# Editing a minibinder against RecX

The target was the bacterial regulatory protein RecX.

Target sequence: MSWLKKVKNSNKGDTQQRAINYAFLLLKFRLRSEKELFQRLKDKKFDIATIKKTLSFLKEKGFVNDEDFACAWIESRLKKPFGLKRIKQELKLKGIANEIIDKQISRIKENYSEEELVLEIARNRLNKLKDLDAQKAKRRVFAYLARRGYSPEVICEALHQL

Starting binder, 91 residues: SEIKEIAKEIAQAVAQIIRKQNSDFDFNDIIDEVEKQFEELLNEDLDDVLDFVASLEDYVYRVGDDDDVAEEAKRLKKLLSEFEKLLKKKQ

Computed backbone of the complex, before any changes:
Amino acid sequence: MSWLKKVKNSNKGDTQQRAINYAFLLLKFRLRSEKELFQRLKDKKFDIATIKKTLSFLKEKGFVNDEDFACAWIESRLKKPFGLKRIKQELKLKGIANEIIDKQISRIKENYSEEELVLEIARNRLNKLKDLDAQKAKRRVFAYLARRGYSPEVICEALHQL
Amino acid sequence: SEIKEIAKEIAQAVAQIIRKQNSDFDFNDIIDEVEKQFEELLNEDLDDVLDFVASLEDYVYRVGDDDDVAEEAKRLKKLLSEFEKLLKKKQ
């Protein structure tokens, strides 16, 4: 509620206000990249001038920031977990600049080992599949980890240790 | 499907609560966004759907003391519980 008081509610019919309100609705559910907000406003048929003014306002007030989005996105996706290959692809699709992606990934790798995490996940998943033939279980775990966006080299190394 | 029908009811309940809390939001835009979230997440991974359900449950907890939305918050809580049970059956 407090962030809504910064937007004048009495201007409900104003095209600029309608665009701001729609953007705030989208932001209520999750952070959005600038590209996603631009596309969603365009899909709602706001003209380009209105969209640019809306995004400029949101960026000025700190409601849209692609570096903050990328940081939060990576942290959230790692906890699911997802692999860095998938997370990078997701960020690219959301329009995050490669420079921002590379910066945030490098920062994460200071305290993150994908190899150790994949080994732990693979061990836990294989334990749940111990009633299956060992090769069949490993193929299922490989497919699961690949869908999660882990590199094939890291997955294969983990499964060879198990 | 039963999962899609409950998701629509969840969207309606969320829209009623959010619109009562902020009349600037269009009722149909709220429904459309909640339904879009479920559609995207159900096509991706069950864990992402369960996380969205958990975020809605947290929202219900935060608004549950507001008398203006208490009945809709109670209904949403029931719908989310039913939805979560259905989703876990598919695991």

All structures and effects on binding reported here were computed, not measured.

## Gln21Asn and Glu33Thr

The design with Gln21Asn and Glu33Thr ranked far worse than the starting binder, the first baseline. Gln21, in helix 1, had no steady contact, whereas Glu33, in helix 2, lay against target Leu26 and Phe29 and formed salt bridges with Arg32 and Arg40. Losing those bridges may have mattered, but the variant could not be placed reliably.

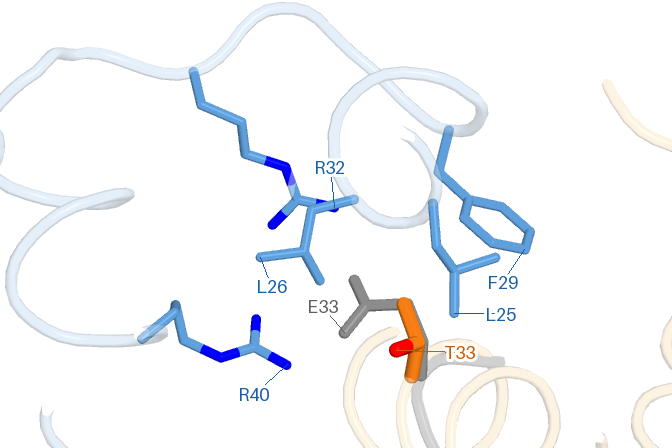
Glu33Thr overlaid on the earlier pose near target Leu26, Phe29, Arg32 and Arg40, with the old side chain gray, the new one orange and target residues blue. Here and below, any dashes link polar atoms that lie close in one sampled model; the text goes by what most predictions agree on, which may be fewer bonds.

## Ile18Gly and Phe25His

Ile18Gly with Phe25His was predicted to be severely damaging. Ile18, in helix 1, had rested on target Lys28, and the loop residue Phe25 on target Leu4, Phe24 and Leu25. No dependable pose emerged, perhaps because one hydrophobic side chain was removed and the other became polar.

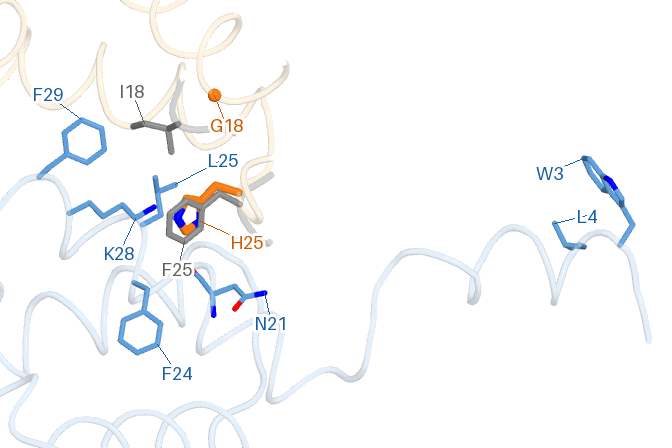
Ile18Gly and Phe25His with target Leu4, Phe24, Leu25 and Lys28.

## Ile18Glu and Glu33Tyr

Combining Ile18Glu and Glu33Tyr gave a much poorer predicted binder. Glutamate put a charge where isoleucine had met target Lys28, while tyrosine brought bulk and gave up the charge that had paired with target Arg32 and Arg40. The binding mode was uncertain, and either edit could have been responsible.

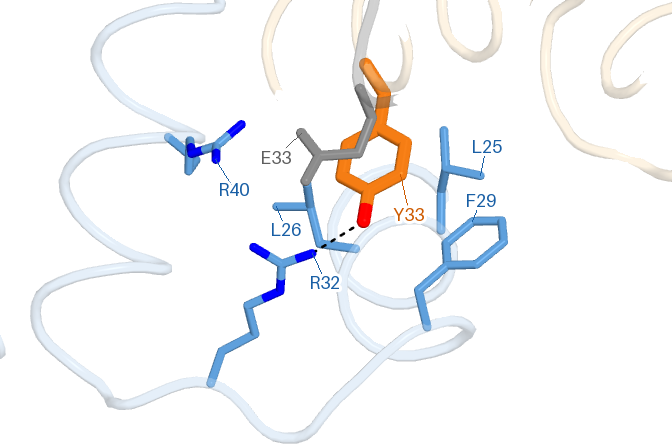
Glu33Tyr with target Leu26, Phe29, Arg32 and Arg40.

## Ile18Gln and Asp48Glu

Ile18Gln with Asp48Glu scored far below the baseline. Gln18 still touched target Lys28, which binder Phe25 now reached too. In helix 3, Asp48 had bridged target Arg77 and Lys80; the longer glutamate kept Arg77 but traded Lys80 for contact with Phe82. Aspartate's shorter reach may suit this basic pair, although the more polar residue at 18 could also have contributed.

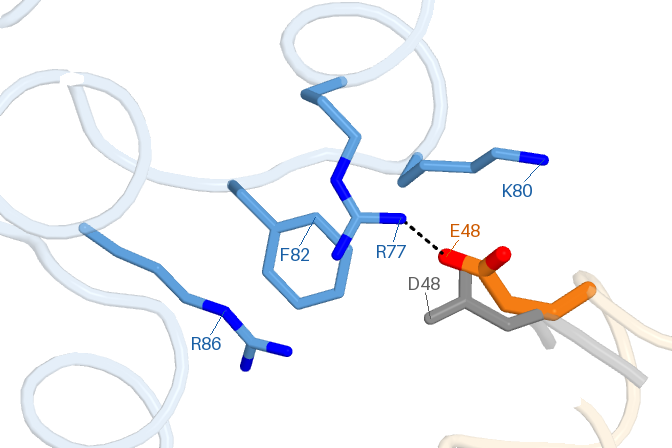
Asp48Glu with target Arg77, Lys80 and Phe82.

## Gln21Asn and Phe25Tyr

The calculation disfavored Gln21Asn with Phe25Tyr. Neither amide at position 21 made a lasting contact. Tyr25 retained target Leu25 but lost Leu4 and Phe24, suggesting that the added hydroxyl fitted this hydrophobic patch poorly. Since Asn21 allowed a pose here, it alone probably did not explain the missing pose of the first design.

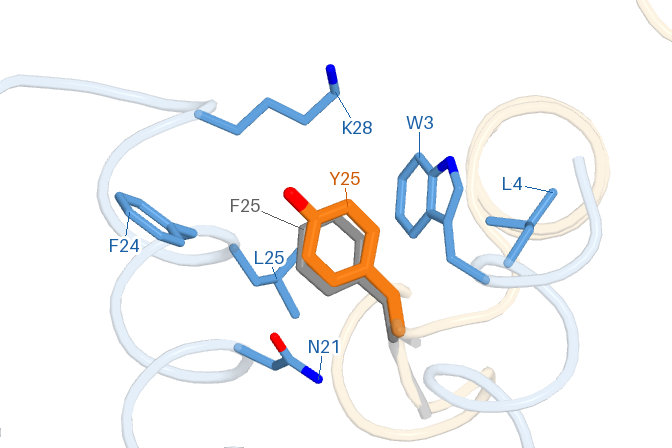
Phe25Tyr with target Leu4, Phe24 and Leu25.

## Ile18Leu and Ile30Val

Ile18Leu and Ile30Val were predicted to be tolerated together, and the baseline stayed. Leu18 left target Lys28 and only grazed Leu4, while Val30, in helix 2, preserved the contact with target Leu25. As the pose shifted, binder Phe25 picked up Lys28 and binder Glu44 lost its salt bridge to Arg86. Keeping both edited positions aliphatic may have allowed the adjustment.

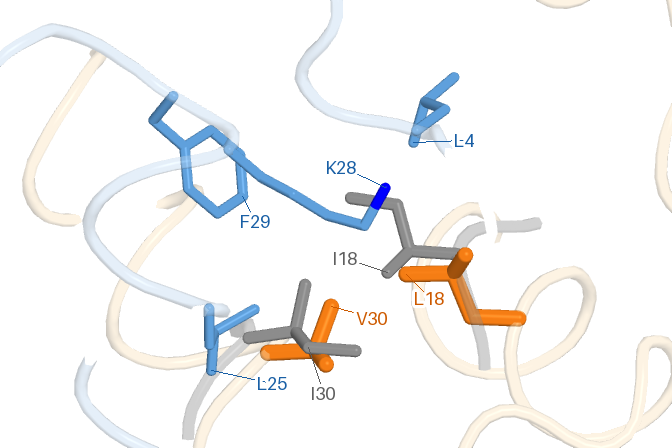
Ile18Leu and Ile30Val with target Leu4, Leu25 and Lys28.

## Asp24Pro and Asp48Ile

The Asp24Pro and Asp48Ile design ranked far worse. In the loop, Asp24 had brushed target Asn21, whereas proline met Val7. Ile48 lay against target Lys80 and Phe82 but could form no salt bridges, and binder Ile18 lost Lys28. The result again pointed to the value of Asp48, though proline's backbone constraint was another possible cause.

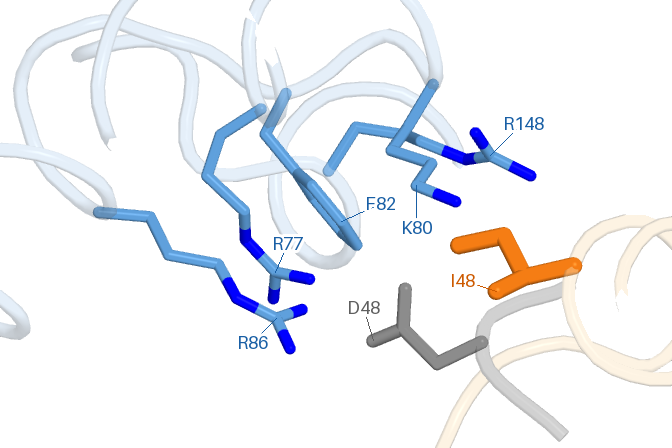
Asp48Ile with target Arg77, Lys80 and Phe82.

## Asp32Glu and Glu33Val

Asp32Glu with Glu33Val was a better predicted binder and became the baseline. In helix 2, Asp32 had made no consistent contact, but the longer Glu32 reached a hydrogen bond with target Tyr22 and a salt bridge with Lys44. Val33 gave up the arginine bridges and nestled against target Tyr22, Leu25, Leu26 and Phe29. Binder Glu44 lost Arg86.

Charge at 33 was therefore dispensable in this setting. A compact nonpolar group may suit the patch better than polar threonine or bulky tyrosine, but each came with a different partner edit.

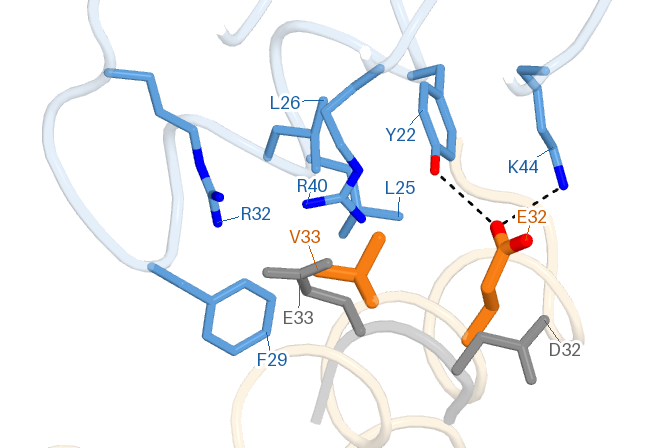
Asp32Glu and Glu33Val with target Tyr22, Leu25, Leu26, Phe29 and Lys44.

## Phe25Ile and Glu40Gln

Phe25Ile with Glu40Gln scored far below the new baseline. Phe25 had covered target Phe24 and Leu25, while binder Glu40, in helix 2, only skimmed target Arg30 and Arg40. The variant had no trustworthy pose. Isoleucine may have been unable to replace the flat ring, though removing an acid near arginines could also have hurt.

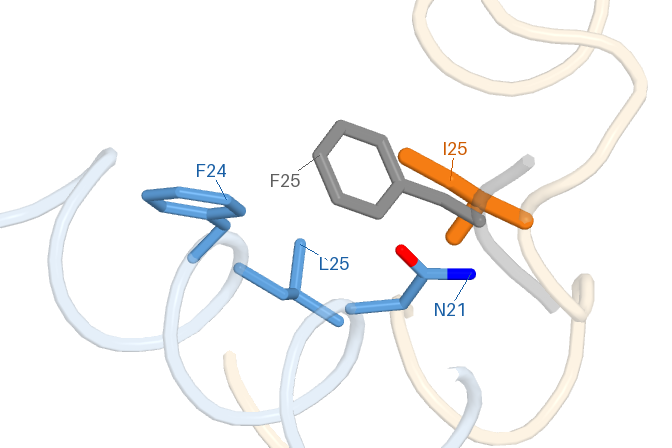
Phe25Ile overlaid on the earlier pose near target Asn21, Phe24 and Leu25.

## Gln37Asp and Ser55Val

Gln37Asp and Ser55Val were predicted to be advantageous together and were carried into the baseline. In helix 2, Gln37 had scarcely touched target Arg30 and Arg32; aspartate formed salt bridges with both and with Arg40, despite the nearby target Glu36. In helix 3, Val55 met target Phe29, where serine had made no steady contact. Charge pairing and hydrophobic cover could both have helped.

Elsewhere, binder Ile18 gained Phe29, Leu41 gained Arg30 and Lys36 bridged Asp43. Binder Phe25 lost Phe24, Val33 lost Phe29 and Glu32 lost its hydrogen bond to Tyr22.

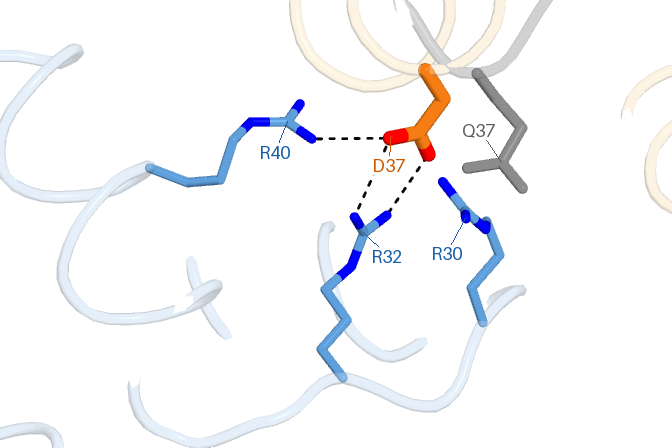
Gln37Asp with target Arg30, Arg32 and Arg40.

## Ile31Val and Glu44Arg

Ile31Val with Glu44Arg ranked about level with the baseline and was not kept. Neither helix 2 position had been holding the target, and Val31 remained uninvolved. Arg44 approached the like charges of target Arg30 and Lys94, and binder Lys36 lost its contacts. New links from binder Glu40 to Arg30 and Glu32 to Tyr22 may have compensated.

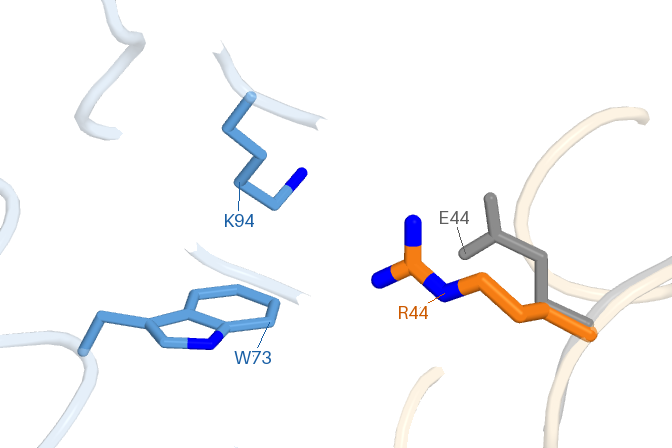
Glu44Arg with target Trp73 and Lys94.

## Leu41Ile and Asp48Glu

The calculation strongly disfavored Leu41Ile with Asp48Glu. In helix 2, Ile41 lost leucine's contact with target Arg30, and Glu48 again bridged Arg77 without Lys80. Other losses were binder Asp37 with Arg30, Asp29 with Arg18 and Phe25 with Asn21. The repeated result strengthened the case for aspartate at 48, although isoleucine's different branching may have added to the cost.

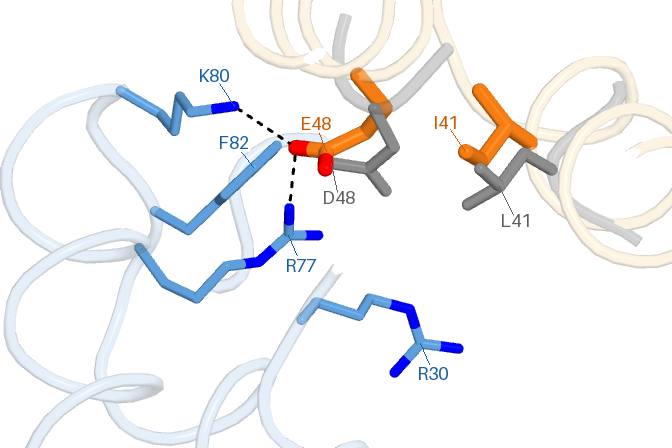
Leu41Ile and Asp48Glu with target Arg30, Arg77, Lys80 and Phe82.

## Asp24Asn and Asp47Ser

Asp24Asn with Asp47Ser left predicted binding essentially unchanged and was not adopted. Asn24, like aspartate, just brushed target Asn21. In helix 3, Ser47 turned a marginal contact with target Lys80 into packing and hydrogen bonding, while binder Asp45 gained Phe82 and a salt bridge to Arg148. The contacts did not explain why no benefit followed.

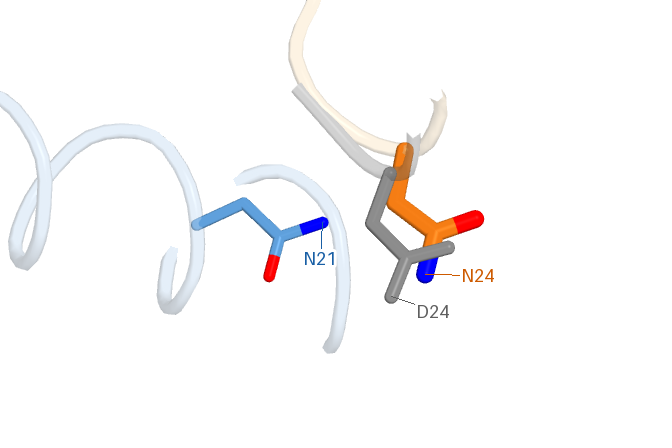
Asp24Asn with target Asn21.

## Val14Ala and Lys36Ala

Val14Ala with Lys36Ala was a poorer predicted binder. In helix 1, Ala14 no longer reached target Phe29. In helix 2, Ala36 lost lysine's bridge to target Asp43 and most of its contact with Arg40, though it also removed a like-charge encounter. Reduced cover of Phe29 was a plausible cause, but the edits were not separated.

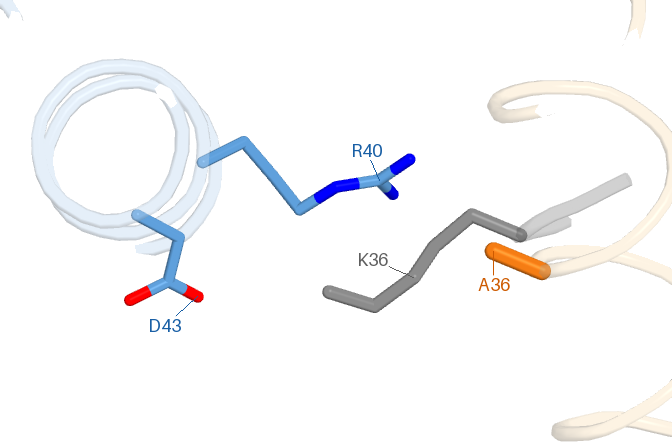
Lys36Ala with target Arg40 and Asp43.

## Asp24Asn and Lys36Glu

Asp24Asn with Lys36Glu was predicted to be tolerated, leaving the baseline in place. Asn24 again made only glancing contact with target Asn21. Binder Glu36 exchanged lysine's bridge to target Asp43 for one to Arg40, while binder Asp29 lost Arg18. Position 36 appeared to accept either charge, perhaps because the target offered a partner for each.

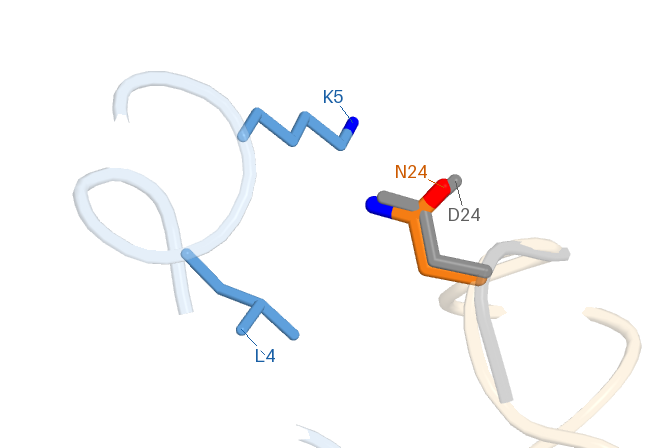
Asp24Asn with target Leu4 and Lys5.

## Glu44Arg and Arg75Lys

Glu44Arg with Arg75Lys scored about the same as the baseline and was not retained. Position 75, in helix 4, had no stable target contact with either side chain. The previously unengaged position 44 now sat near target Arg30, Arg77 and Lys94, all positive like itself. Binder Glu40 again gained a bridge to Arg30, possibly offsetting this repulsion and the lost bridge from binder Lys36 to Asp43.

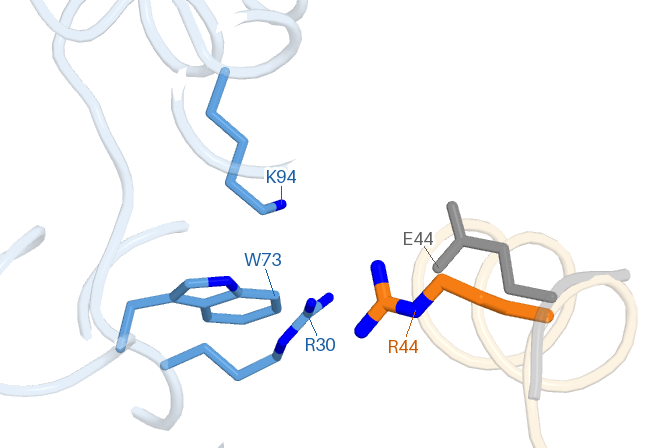
Glu44Arg with target Arg30, Trp73 and Lys94.

## The final design and what RecX wants

The best design carried Asp32Glu, Glu33Val, Gln37Asp and Ser55Val. It ranked far better than the start, and its interface was predicted with confidence.

Final sequence: SEIKEIAKEIAQAVAQIIRKQNSDFDFNDIIEVVEKDFEELLNEDLDDVLDFVAVLEDYVYRVGDDDDVAEEAKRLKKLLSEFEKLLKKKQ

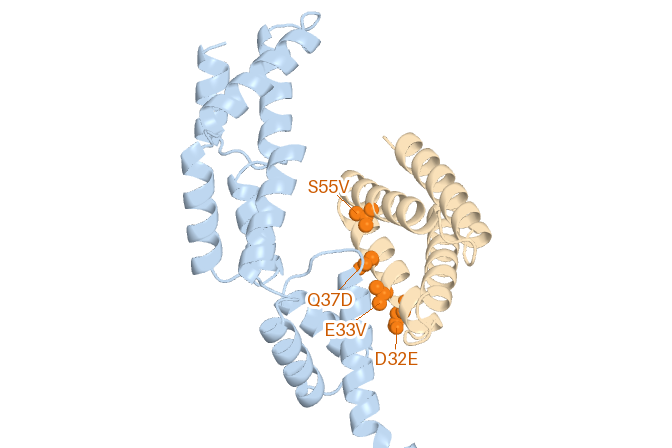
The final complex, with the target pale blue, the binder pale orange and side chains that differ from the start as orange spheres.

The predictions favored hydrophobic cover for the target helix bearing Tyr22, Leu25 and Leu26 and for the adjoining Phe29. Binder Val14, Ile18, Phe52, Val55, Leu56 and Tyr59 surrounded Phe29, while Phe25, Ile30 and Val33 covered Leu25. Phenylalanine appeared best at 25, a small nonpolar residue at 33, and aliphatic side chains at 18 and 30.

Around this patch, the calculation favored acids of the right length: Asp37 for target Arg30, Arg32 and Arg40, Glu32 for target Lys44, and Asp48 for Arg77 and Lys80. Binder Asp29 and Asp51 added salt bridges, and Leu41 rested on Arg30. Positions 31, 44, 47 and 75 tolerated the substitutions tried, as did 24 with asparagine and 36 with glutamate.

Because every edit came paired with another, these preferences remain inferences. The predictions argued against replacing Phe25 or Asp48, putting glycine or a polar residue at 18, and trimming Val14 and Lys36 together to alanine.